Interviewer: The target is a Streptococcus protein annotated as "sortase and related acyltransferase": MDEFASRIEKTLEKFPYLVAVEEGAFVGYAYASTYYARAAYDWTVELSVYIQQEARGKGIGTLLYNALERELTARGFKNFLACIALPNPASIALHEKRGYEQVAHFKKVGYKFDTWHDIVWLQKSLVGKQNED

The starting nanobody, numbered sequentially along its chain, is: QVQLQESGGGLVQAGGSLRLTCALSERIVIINSMGWFRQPPGKEREFVASLILLIGRTHYTDSVKGRFTISRDNAENTLYLQMNSLKTEDTAVYYCAAQQSPRPLSTSSADYWGQGTQVTVSS

Computed backbone of the complex, before any changes:
Amino acid sequence: MDEFASRIEKTLEKFPYLVAVEEGAFVGYAYASTYYARAAYDWTVELSVYIQQEARGKGIGTLLYNALERELTARGFKNFLACIALPNPASIALHEKRGYEQVAHFKKVGYKFDTWHDIVWLQKSLVGKQNED
Amino acid sequence: QVQLQESGGGLVQAGGSLRLTCALSERIVIINSMGWFRQPPGKEREFVASLILLIGRTHYTDSVKGRFTISRDNAENTLYLQMNSLKTEDTAVYYCAAQQSPRPLSTSSADYWGQGTQVTVSS
């Protein structure tokens, strides 16, 4: 399956797709996705990070976020959002340590495993900031 | 440091098949893609195939399309290159490569390289 136009578009993927590999095994991943598909939001992305439970506490989240944020910043994105299902104190701590701030708390908006759960939104904004090295 | 180890090279008659294997060594590494390059005798290293690890997207140089398949085995966390219908022109040292950058995999962008495995296709 190799349509010329489709292959060109897919080779120039819009967002980074990163994996963390430890001794040949995938132990985590990170990627960015569209926050909202209208032009006004073109500079805003949602970040998703997953770290396998057995691999937590080894700094893998920091490595993934360092690589992901560097690439997104280089591509000109100005707002990084994370949506975190509660409870998840480890994920919240990771984001707060990186300068994200909670900007919303939605109660019982997700339904999974026969139960309702809250989400929080955290934001790191680069709007109005000068170039940083 | 991240090390890549290739295996599966050797001597094969034209029309035959080989499967190359690439394993990542110990160390935590952040990567976007892995792939294969080759260096034919007296020529520069050239791209063969790549895989974006998270989403499984593959890319191939034109001369190998339909004959070579790049894949990854989740259970063994190993990158493969299945080479079918081999031609004498496929004779080269084959290198495994990996990169963190989400740009297309290239000789200038790859961060990690294996030592290479010789593939020789006889007529």
């Amino acid at each position: 399956m190799d349509e010329f136009a489709s292959r060109i578009e897919k080779t120039l993927e819009k967002f980074p797709y990163l994996v963390a590999v430890e001794e040949g095994a995938f132990v985590g991943y990170a990627y960015a996705s569209t926050y909202y598909a209208r032009a006004a939001y073109d500079w805003t992305v949602e970040l998703s990070v997953y770290i396998q439970q057995e691999a937590r506490g080894k700094g893998i989240g920091t490595l993934l976020y360092n690589a992901l944020e560097r690439e997104l910043t280089a591509r000109g994105f100005k707002n990084f959002l994370a949506c975190i299902a509660l409870p998840n104190p480890a994920s919240i701590a990771l984001h707060e340590k990186r300068g994200y701030e909670q900007v919303a708390h939605f109660k019982k908006v997700g339904y999974k495993f026969d139960t309702w759960h809250d989400i929080v939104w955290l934001q790191k904004s680069l709007v109005g900031k000068q170039n940083e090295d | 440091q991240v090390q890549l180890q290739e295996s599966g090279g050797g001597l094969v008659q034209a029309g035959g098949s080989l499967r190359l294997t690439c394993a990542l060594s110990e160390r935590i590494v952040i990567i976007n893609s892995m792939g294969w390059f080759r260096q034919p005798p007296g020529k520069e290293r050239e791209f063969v195939a790549s895989l974006i690890l998270l989403i499984g997207r593959t890319h191939y140089t034109d001369s190998v399309k339909g004959r070579f398949t790049i894949s990854r085995d989740n259970a063994e966390n190993t990158l493969y290159l299945q080479m079918n219908s081999l031609k004498t022109e496929d004779t080269a040292v084959y290198y495994c490569a990996a990169q963190q950058s989400p740009r297309p995999l290239s000789t200038s962008s790859a961060d990690y390289w294996g030592q290479g495995t010789q593939v020789t296709v006889s007529s």

Designer: Every structure and change in binding discussed here is a prediction, and none is a measurement.

Interviewer: Would Q100F in the binder disrupt binding?

Designer: Yes, predicted binding falls sharply. Q100, in CDR3, rests against A67 on a target helix, and with phenylalanine there the binder has no reliable placement. The rigid ring may fit poorly where a flexible, polar side chain sits.

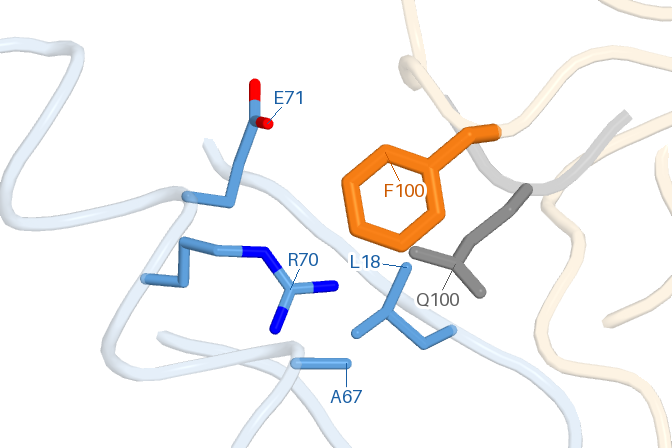
Q100F is shown near target L18, A67, R70 and E71, with the old side chain gray, the new one orange and target residues blue. Only one of the repeated predictions is pictured each time, with dashes for its possible hydrogen bonds; only those that persist from model to model count as bonds in the text.

Interviewer: Give a verdict on L53Y: tighter, looser or the same?

Designer: Much looser, by prediction. L53, in CDR2, lies against the hydrophobic V19 and F26 on the target's strands. The mutant has no dependable pose, perhaps because tyrosine is too large or too polar for that patch.

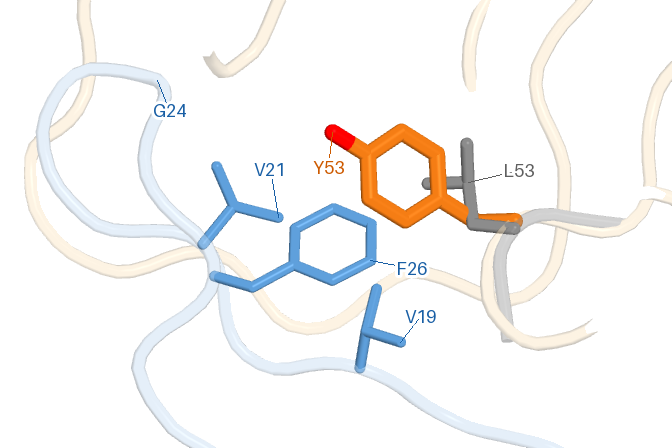
L53Y is laid onto the earlier design's pose beside target V19, V21, G24 and F26.

Interviewer: Is L53E+R57T worth it?

Designer: Probably not; binding is predicted to fall. It puts a charge where L53 meets target V19 and F26, and removes the arginine that forms a salt bridge with target E13. Either could hurt, and the mutant's placement is too uncertain to say more.

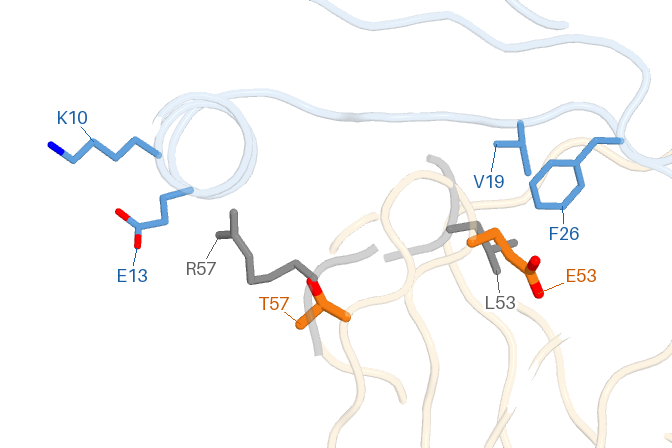
L53E+R57T is shown with target K10, E13, V19 and F26.

Interviewer: Is P102G expected to enhance or reduce affinity?

Designer: It is expected to enhance it. P102, in CDR3, sits against target P16 and E71, whereas glycine only grazes target L12 and R75. The binder shifts, and its R27 gains a backbone hydrogen bond, packing and a salt bridge with target E23, while some contact with target V19 and V21 goes. A more flexible loop may allow that resettling. This becomes the best design so far.

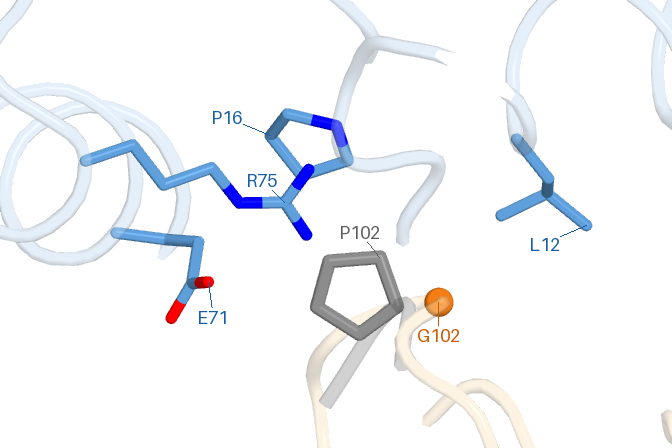
P102G is shown with target L12, P16, E71 and R75.

Interviewer: Would adding I55E disrupt binding?

Designer: Yes, a large loss is predicted. I55, in CDR2, now leans on A5, I8 and E9 of a target helix. Glutamate would bring a negative charge beside both the hydrophobic I8 and the acidic E9, which may be why no convincing pose emerges.

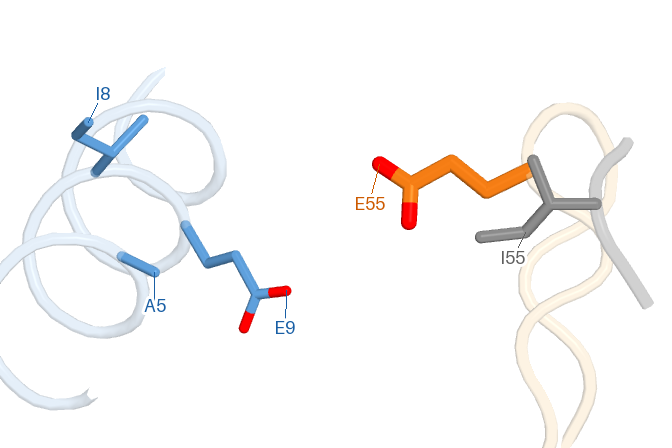
I55E is shown with target A5, I8 and E9.

Interviewer: What's the verdict on L54A?

Designer: Far looser predicted binding. L54, in CDR2, reaches target F4, I8, Y17, V19 and Y29. Alanine keeps only Y17, and the binder's I31 also loses contact with target V21. A methyl group seems too small to fill this largely aromatic site.

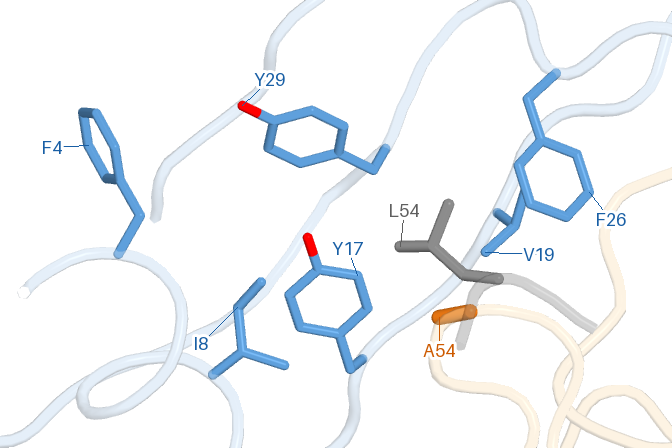
L54A is shown with target F4, I8, Y17, V19, F26 and Y29.

Interviewer: I'm thinking about I31L. Worth it?

Designer: Probably, yes; a large gain in binding is predicted. This CDR1 position keeps its backbone hydrogen bond with target V19 but stops packing against target V21. As the pose shifts, binder L24 meets target V21, binder I52 meets target E13, and binder E26 forms a backbone hydrogen bond with target E23. Meanwhile, R27 loses its packing and salt bridge with target E23, and I55 leaves target I8. These trades don't clearly explain so large a gain. I31L joins P102G in the best design so far.

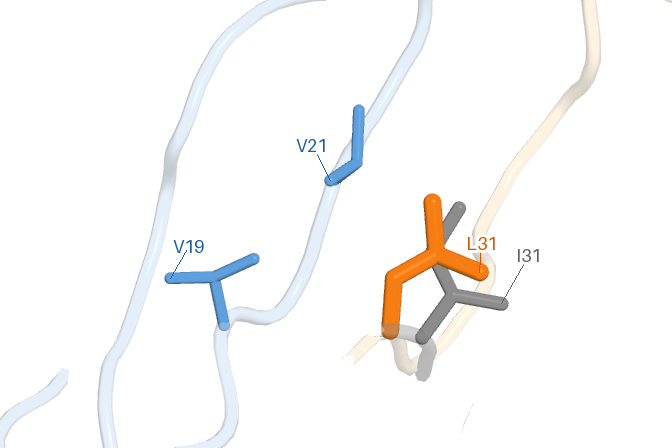
I31L is shown with target V19 and V21.

Interviewer: Should R27K raise or lower predicted affinity?

Designer: It is expected to do neither. In this pose, R27 of CDR1 holds target E23 only through the backbone. Lysine keeps the positive charge and just brushes target V21, E22 and E23, at little apparent cost. Arginine stays.

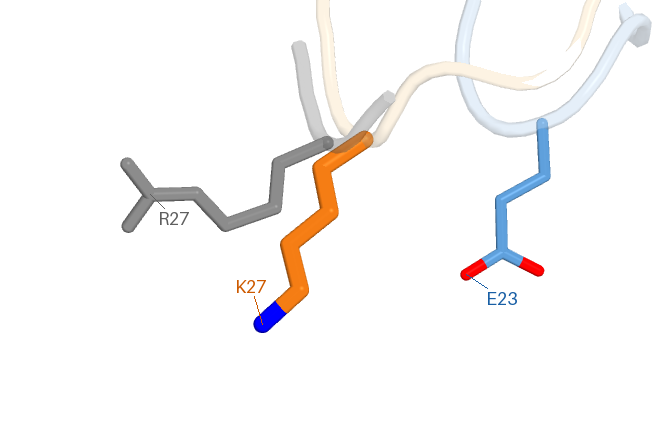
R27K is shown with target E23.

Interviewer: Would Q100L disrupt binding?

Designer: Yes, badly, in the prediction. Glutamine's packing against target A67 gives way to faint contact with target L18 and A67. The binder shifts, picking up some contacts but losing those that its L24, E26 and I52 gain with I31L. Taken with Q100F, this suggests that hydrophobic replacements don't suit the position.

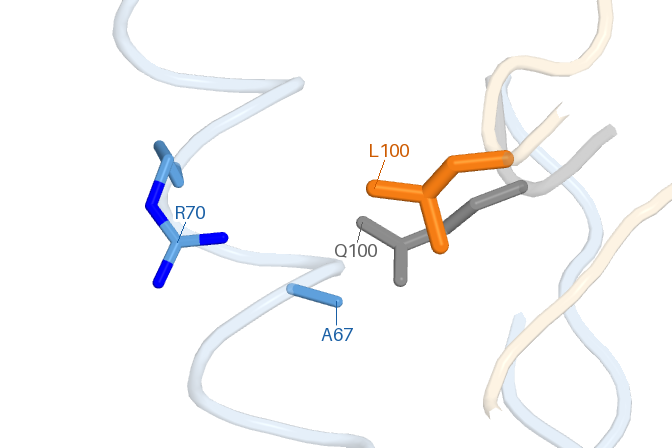
Q100L is shown with target A67 and R70.

Interviewer: And R27K+Q100L together: tighter, looser or the same?

Designer: Looser, as modelled. Here leucine does rest on target A67, but K27 lacks the backbone bond to target E23. The binder's I52 also leaves target E13 and Y17, and its R57 loses a salt bridge with E13. The contacts don't show why the drop is milder than for Q100L alone.

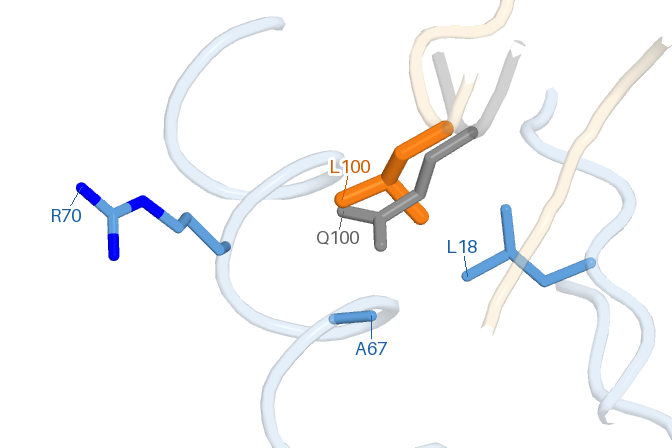
Q100L, from R27K+Q100L, is shown with target L18, A67 and R70.

Interviewer: Is L54H+Q99D worth making?

Designer: Probably, yes; binding is predicted to improve. Leucine at 54 contacts target Y17, V19, Y29 and Y31. Histidine gives up Y31, adds F4 and F26, and hydrogen-bonds to Y17, so a ring with polar nitrogens seems well matched to these aromatics. Position 99, in CDR3, has no lasting target contact before or after.

The pose also shifts. Binder R27 gains a salt bridge with target E22 and packing with E23, and binder V29 settles against target V21, while binder L24, E26 and I52 lose contacts. Histidine offers the more visible explanation, but neither mutation is tried alone. Both go into the best design so far.

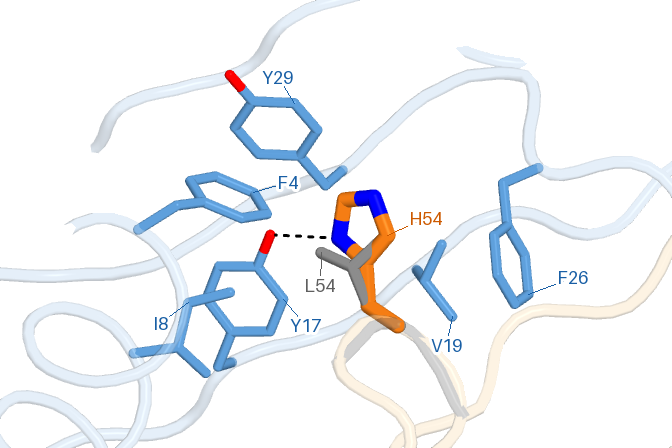
L54H is shown with target F4, I8, Y17, V19, F26 and Y29, with the old binder laid onto the new pose.

Interviewer: Is R27K+G102V expected to enhance or reduce affinity?

Designer: It is expected to reduce it greatly. R27 now engages target E22 and E23, and G102 skims target L12, F15 through L18, and R75. The mutant cannot be placed with confidence. Valine may crowd the loop, but lysine could share the blame, since its earlier neutral result comes from a pose without the E22 salt bridge.

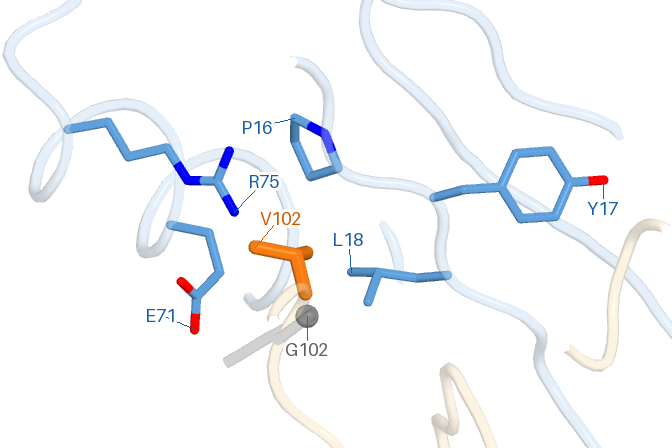
G102V, from R27K+G102V, is shown with target P16, Y17, L18, E71 and R75.

Interviewer: Would H54I+Q100R disrupt binding?

Designer: Yes, predicted binding weakens. Isoleucine occupies much of histidine's site and reaches target I8, but loses target F26 and the hydrogen bond to Y17. Where Q100 lightly touches target L18 and R70, arginine presses against R70, bringing two positive charges together. Binder V29, R57 and P104 lose packing too. Either mutation could be responsible.

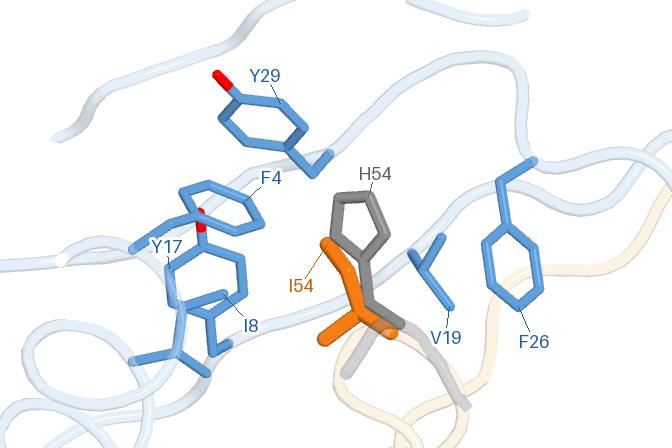
H54I, from H54I+Q100R, is shown with target F4, I8, Y17, V19, F26 and Y29.

Interviewer: Your verdict on G102L?

Designer: Much looser, according to the prediction. Glycine lies close to the target's surface around P16, and with leucine there is no trustworthy pose. Since glycine also outperforms proline, and the valine-containing mutant fares badly, the loop probably benefits from its small size or backbone freedom.

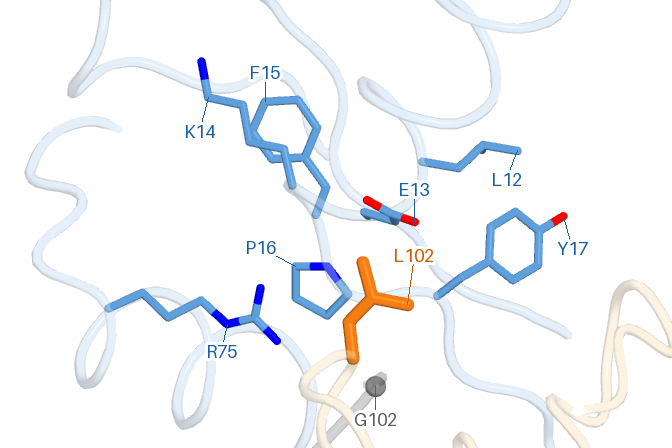
G102L is shown with target L12, E13, K14, F15, P16, Y17 and R75.

Interviewer: What about R27G? Worth it?

Designer: Probably not; weaker binding is expected. Arginine's salt bridge to target E22 goes, along with its packing and backbone bond to E23, leaving only glancing contact. Farther off, binder H54 loses target F4, Y29 and the hydrogen bond to Y17. Anchoring at this acidic spot may help seat CDR2 as well.

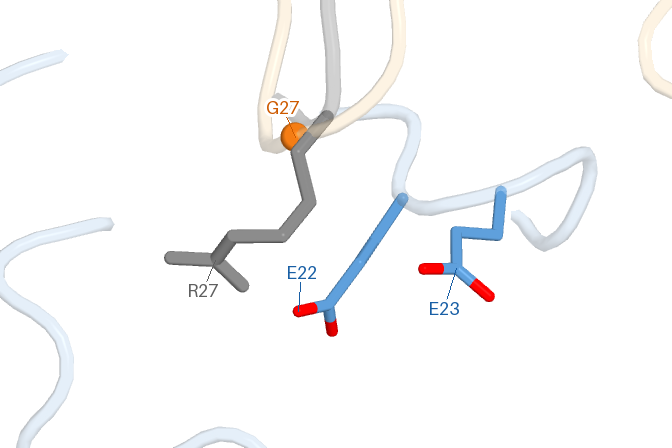
R27G is shown with target E22 and E23.

Interviewer: Is V29E+L31I expected to be affinity-enhancing or affinity-reducing?

Designer: Expected to be strongly reducing. V29 and L31, in CDR1, form backbone hydrogen bonds with target V21 and V19 respectively, and the mutant finds no reliable pose. Glutamate puts a charge where valine meets the hydrophobic V21, and L31I reverses an earlier gain, so both are plausible causes.

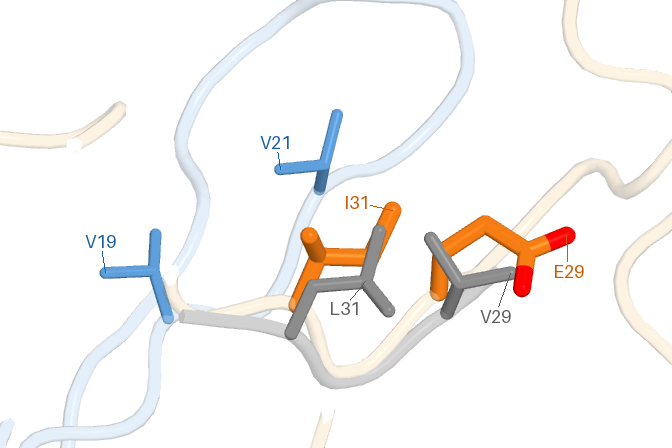
V29E+L31I is shown with target V19 and V21.

Interviewer: Which design is best overall?

Designer: The one carrying I31L+L54H+Q99D+P102G. Its interface is modelled with confidence, and it is predicted to bind far better than the starting nanobody: QVQLQESGGGLVQAGGSLRLTCALSERIVILNSMGWFRQPPGKEREFVASLILHIGRTHYTDSVKGRFTISRDNAENTLYLQMNSLKTEDTAVYYCAADQSGRPLSTSSADYWGQGTQVTVSS

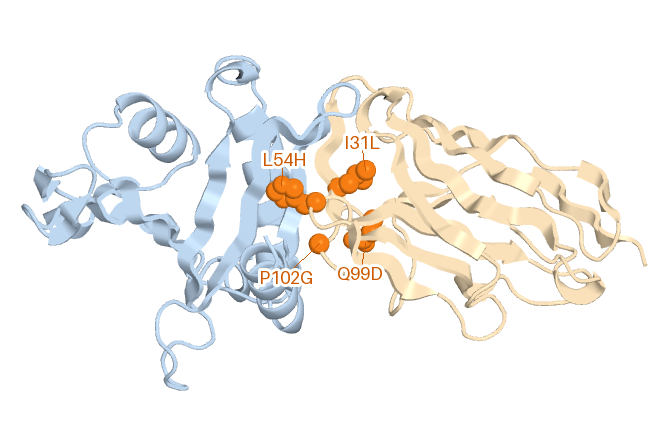
The final complex shows the target in pale blue and the binder in pale orange, with side chains that differ from the start as orange spheres.

Interviewer: So what does this target want from a binder?

Designer: The predictions favor a CDR1 that runs along the target's strand, with binder positions 27, 29 and 31 making backbone hydrogen bonds to target E23, V21 and V19. They favor arginine at 27 beside the target's glutamates, and leucine over isoleucine at 31. Between them, V29 covers target V21, while the binder's I28 and I30, both unchanged throughout, reach the hydrophobic helix face around target L63.

In CDR2, they favor leucine at 53 against target V19 and F26, and isoleucine at 55 against the helix around target I8. Position 54 appears to need a side chain large enough for the aromatic site, and the best result has histidine there, hydrogen-bonding to target Y17, together with binder D99. In CDR3, they favor glycine at 102 and glutamine at 100.

They argue against shrinking 54 to alanine or 27 to glycine, against tyrosine at 53, and against bulky hydrophobic residues at 100 or 102. Glutamate at 55 is also disfavored. Glutamate at 29 or 53 and arginine at 100 look risky too, though that evidence comes only from paired mutations.